The binder covered a surface of the B30.2/SPRY domain of human putative tripartite motif-containing protein 49B, where strands rich in nonpolar side chains were bordered by loops and a short helical stretch. It was a 72-residue minibinder that faced this surface with two helices. All structures and outcomes described here were computed, and none was measured in an experiment.

Target sequence: ELSAGPITGLRDRLNQFRVHITLHHEEANSDIFLCEILRSMCIGCDHQDVPYFTATPRSFLAWGAQTFTSGKYYWEVHVGDSWNWAFGVCNMYWKEKNQNEKIDGEDGLFLLGCVKNDIQRSLFTTSPLLLQYIPRPTSRVGLFLDCEAKTVSFVDVNQSSLIYTIPNCSFSPPLRPIFCCIHF

Starting binder sequence: SALERKLESTEFLLFILRMLYRMARRAADEVDEDSDEARYYRRLARNAEDMMASLRRRRRELIRQIREEERQ

Each trial made changes to the working design, the best binder up to that point, and was compared with it. Residues belong to the binder unless assigned to the target.

## Trial 1: positions 19 and 48

The changes p.Met19Ile and p.Ala48Ser were predicted to be harmless but brought no gain, and were not kept. On helix 1, Met19 had rested against target Ile103, Thr126 and Leu129; the shorter, branched isoleucine met target Glu106 and Thr126. On helix 2, residue 48 only grazed target Phe184 in either form.

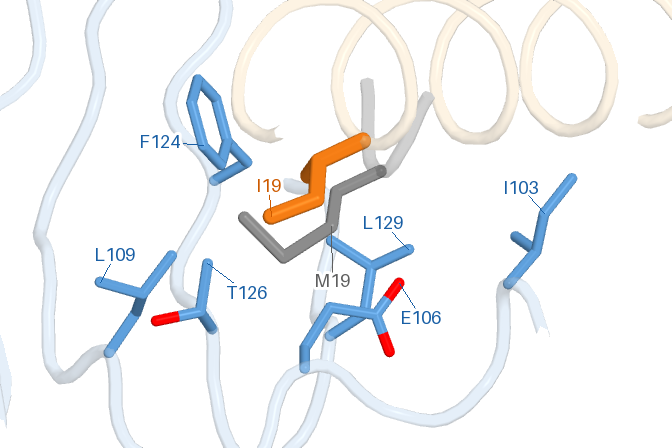
The p.Met19Ile change, with the old side chain gray, the new one orange, and target residues including Ile103, Glu106, Thr126 and Leu129 blue. In every panel, a dashed line is a polar contact in that particular model; a bond that most other predictions lack is treated as absent in the text.

## Trial 2: positions 13 and 40

With p.Leu13Phe and p.Tyr40Phe, predicted affinity rose, and both entered the working design. Leu13, on helix 1, had hardly reached the target, whereas Phe13 lay against target Cys180, Cys181 and Ile182, probably filling spare room. As the binder shifted, residue 40 on helix 2 gave up hydrogen bonds to target Val115 and Ser122 and met target Leu131. Either change could have supplied the gain.

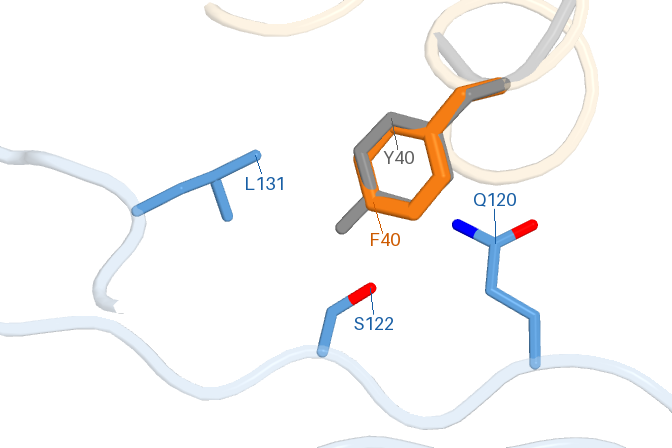
The p.Tyr40Phe change near target Gln120, Ser122 and Leu131, with the old binder overlaid on the new pose.

## Trial 3: positions 19, 37 and 54

Combining p.Met19Ile, p.Glu37Gln and p.Ser54Arg gave a poorer predicted binder, which was dropped. The binder sat differently, and residue 19 moved from target Glu106 to target Gly105, Thr126 and Leu129. On helix 2, Gln37 made only faint contact, while Arg54 lost serine's contact with target Phe184. The long, charged arginine may have fitted badly there, though it was not tested alone.

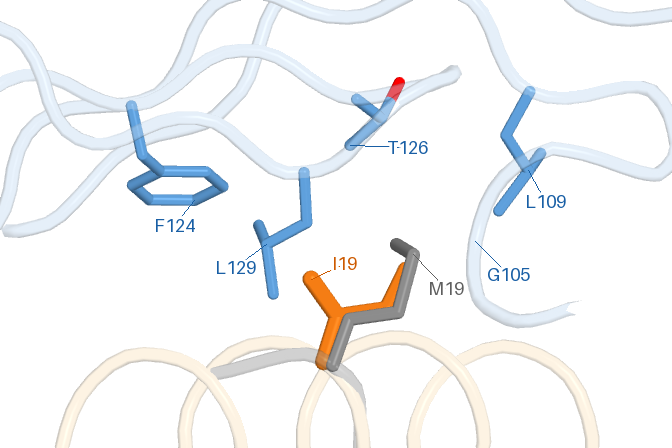
The p.Met19Ile change near target Gly105, Thr126 and Leu129, with the poses overlaid.

## Trial 4: positions 8 and 15

After p.Glu8Tyr and p.Phe15Ile, both on helix 1, the modelled interface improved slightly, and the pair was kept. Glu8 had formed a salt bridge with target Lys95. Tyrosine instead laid its ring against target Leu61, Trp94 and Lys95 and hydrogen-bonded to that tryptophan. Ile15 only brushed target Trp94 and Leu109, which Phe15 had covered, but the shifted pose brought Phe13 against target Ser59 and Phe60.

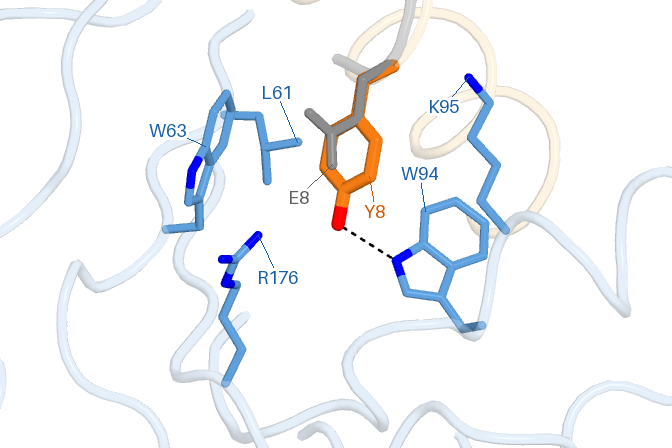
The p.Glu8Tyr change near target Leu61, Trp94 and Lys95, with the poses overlaid.

## Trial 5: positions 15 and 23

Predicted affinity held steady with p.Ile15Leu and p.Met23Leu, and neither was adopted. Leu15 sat more firmly than isoleucine against target Trp94, Asn98 and Leu109. Further along helix 1, Leu23 retained methionine's contacts with target Phe124, Leu129 and Leu130 but missed target Leu131. Gains and losses may have cancelled.

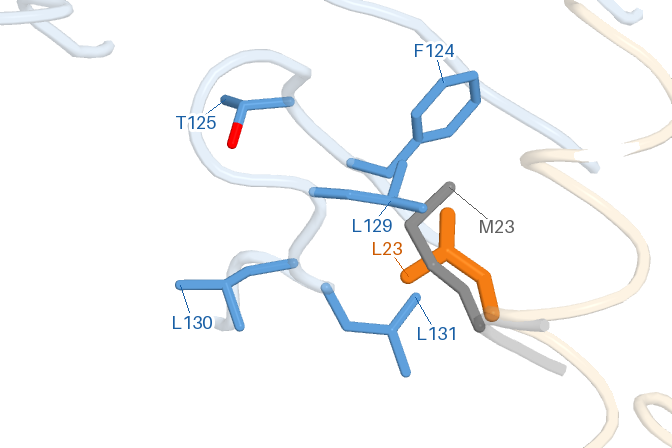
The p.Met23Leu change beside target Phe124, Leu129, Leu130 and Leu131.

## Trial 6: positions 8, 37 and 48

Together, p.Tyr8Glu, p.Glu37Gln and p.Ala48Ser were predicted to be harmless, and the working design stood. Glu8 lost tyrosine's packing and hydrogen bond, merely skimming target Trp94, while residues 37 and 48 remained at the fringe. This suggested that the ring at position 8 was dispensable.

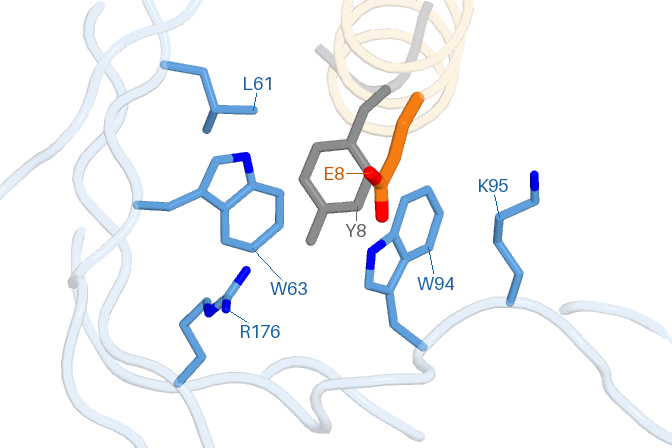
The p.Tyr8Glu change beside target Leu61, Trp94 and Lys95.

## Trial 7: positions 40 and 47

With p.Phe40Tyr and p.Asn47Ser, predicted affinity fell, and both were discarded. Phe40 had lain along target Val115, Lys116, Asn117 and Gln120; tyrosine met target Gln120 and Leu131 and hydrogen-bonded to target Ser122. Residue 47, on helix 2, exchanged packing against target Phe184 for a hydrogen bond to target Asn117. The binder shifted and Tyr8 left target Trp94, so the new bonds apparently did not repay the lost contacts.

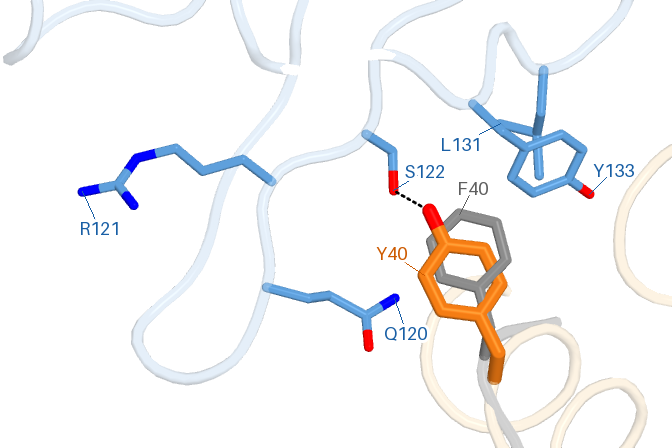
The p.Phe40Tyr change near target Gln120, Ser122 and Leu131, with the poses overlaid.

## Trial 8: positions 22, 36 and 48

The changes p.Arg22Asn, p.Asp36His and p.Ala48Val left predicted affinity about level and were not retained. Helix 1 lost the salt bridge from Arg22 to target Asp104, and none of the new residues made a stable contact. Asp36 and Ala48 had been marginal already, and the bridge was probably worth little, as is common where water competes for charges.

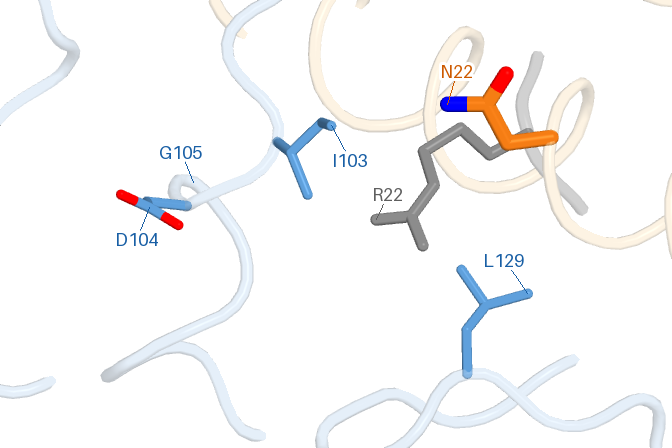
The p.Arg22Asn change near target Ile103, Asp104 and Gly105.

## Trial 9: positions 12 and 27

The pair p.Phe12Ala and p.Ala27Arg was predicted to be harmful and was rejected. Phe12, on helix 1, had nestled among target Leu61, Trp94, Leu111, Ile178 and Cys180; alanine reached only target Trp63, Trp94 and Lys95. Arg27 gained a firmer contact with target Leu131. Emptying the nonpolar pocket seemed the likelier cause, although neither change was isolated.

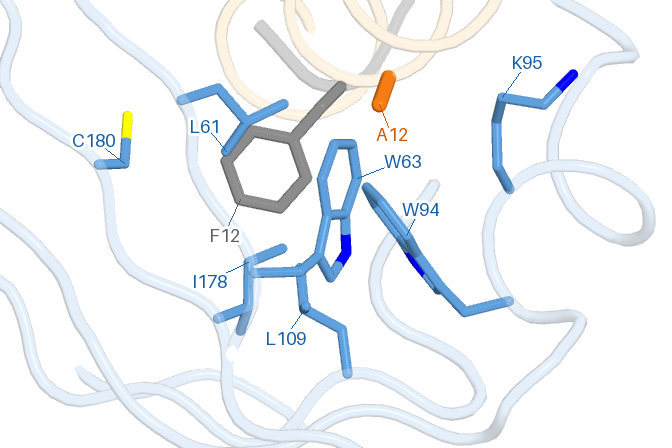
The p.Phe12Ala change among target Leu61, Trp94, Ile178 and Cys180.

## Trial 10: positions 9, 13 and 23

Predicted affinity was far lower with p.Ser9Thr, p.Phe13Ala and p.Met23Ala, and none was kept. The binder could not be placed reliably, so its new contacts were unknown. Ser9 had touched target Leu61, Phe13 a broad patch including target Phe60, Cys180 and Ile182, and Met23 the leucines beside target Phe124. Removing two large nonpolar side chains plausibly explained the loss, but each change's share was unresolved.

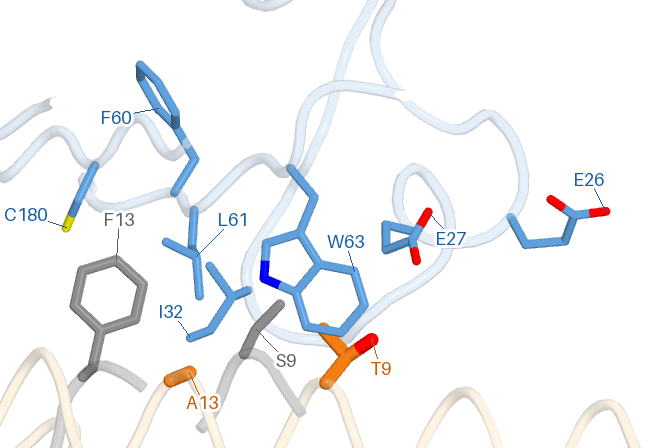
The p.Phe13Ala and p.Ser9Thr changes, with target Ile32, Phe60, Leu61 and Cys180.

## Trial 11: positions 8, 37 and 47

Combining p.Tyr8Glu, p.Glu37Gln and p.Asn47Asp produced a slightly better predicted binder, which became the working design. Glu8 again gave up tyrosine's contacts, Gln37 stayed peripheral, and Asp47 leaned on target Phe184 as asparagine had. Elsewhere, Arg26 gained a hydrogen bond to the backbone of target Leu129. Comparison with trial 6 pointed tentatively to Asp47, though residue 48 also differed and the aspartate's contacts did not explain the gain.

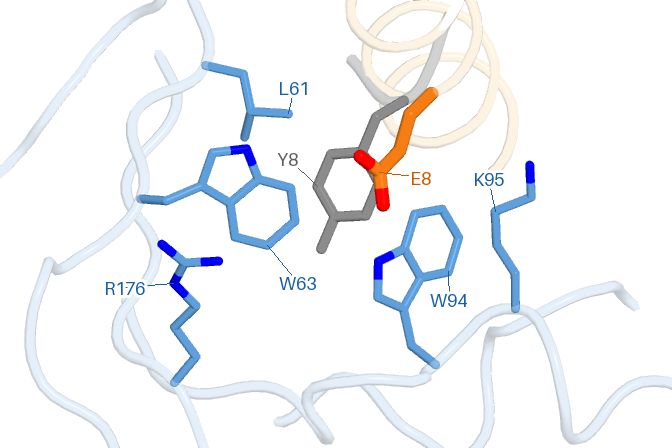
The p.Tyr8Glu change near target Trp63, Trp94 and Lys95.

## Trial 12: positions 23 and 58

Introducing p.Met23Leu and p.Arg58Lys made little difference to predicted affinity, and the working design stayed. Leucine matched methionine's contacts with target Phe124, Leu129, Leu130 and Leu131, suggesting that this patch accepted either nonpolar side chain. Residue 58, on helix 2, had no lasting contact before or after.

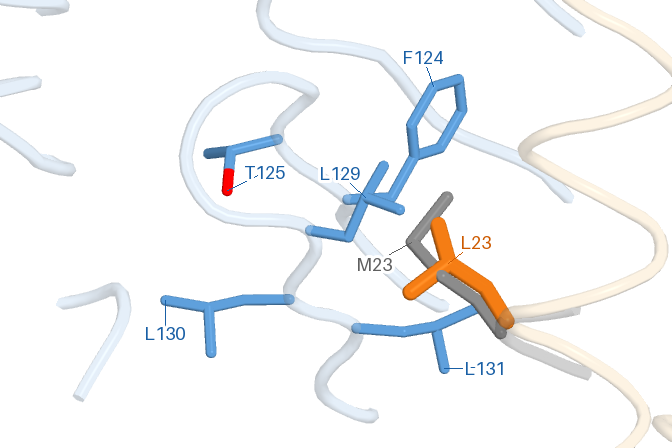
The p.Met23Leu change against target Phe124, Leu129, Leu130 and Leu131.

## Trial 13: positions 15, 19 and 23

The set p.Ile15Leu, p.Met19Ile and p.Met23Leu was predicted to be harmless, but was not carried forward. Leu15 stayed on target Trp94 while trading the loop around target Gly105 for target Asn98 and Leu109. Ile19 lost target Leu129, and Leu23 preserved methionine's partners. This stretch of helix 1 appeared tolerant of similarly sized nonpolar residues.

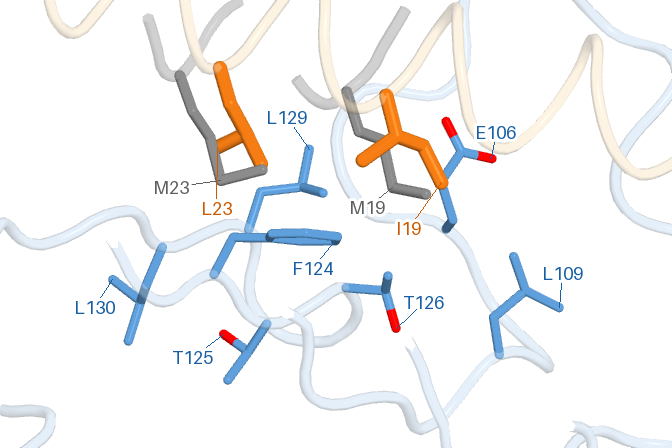
The p.Met23Leu and p.Met19Ile changes near target Glu106, Phe124, Thr126 and Leu129.

## Trial 14: positions 37 and 47

With p.Gln37Asp and p.Asp47Ser, predicted affinity was essentially unchanged, and neither was taken up. In a shifted pose, residue 37 lost its faint contacts, and Ser47 left target Phe184 to hydrogen-bond with the backbone of target Lys116. That serine was tolerated here hinted that Tyr40 had contributed to the decline in trial 7.

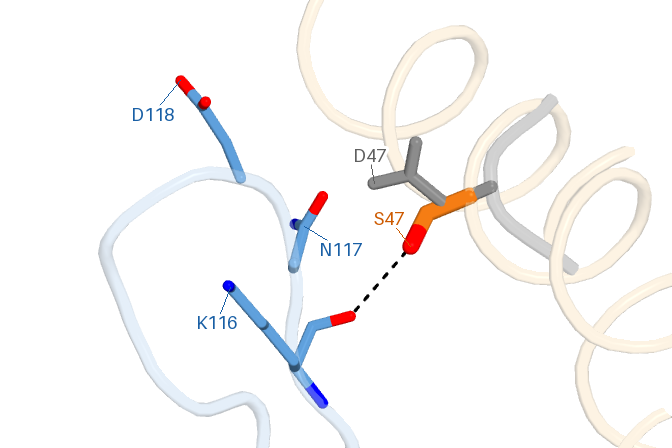
The p.Asp47Ser change near target Lys116, Asn117 and Asp118, with the poses overlaid.

## What the predictions favored

The best design came from trial 11 and was a far better predicted binder than the start. It carried p.Leu13Phe, p.Phe15Ile, p.Glu37Gln, p.Tyr40Phe and p.Asn47Asp, and its interface was modelled with confidence.

Final binder sequence: SALERKLESTEFFLIILRMLYRMARRAADEVDEDSDQARFYRRLARDAEDMMASLRRRRRELIRQIREEERQ

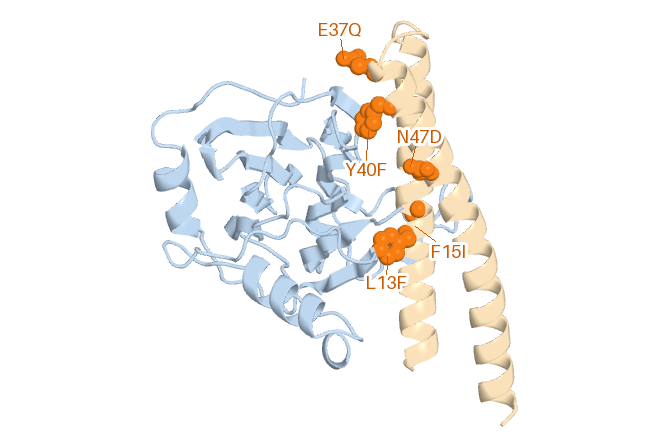
The final complex, with the target pale blue, the binder pale orange, and side chains differing from the start as orange spheres.

The predictions favored a broad nonpolar face on helix 1: aromatic rings at 12 and 13 for the surface around target Leu61 and Cys180, methionine or leucine at 23 for the patch by target Phe124, and medium-sized nonpolar residues at 15 and 19. On helix 2, designs with phenylalanine at 40 fared better than those with tyrosine, while Leu44 and Met51, never varied, covered target Phe184. Position 47 accepted small polar residues, and positions 8, 22, 36, 37, 48 and 58 appeared permissive.

Because changes always came in groups, these preferences remained inferences. The predictions argued against shrinking residues 12, 13 or 23 to alanine, against trading nonpolar packing at 40 for a hydrogen bond, and, more tentatively, against arginine at 54.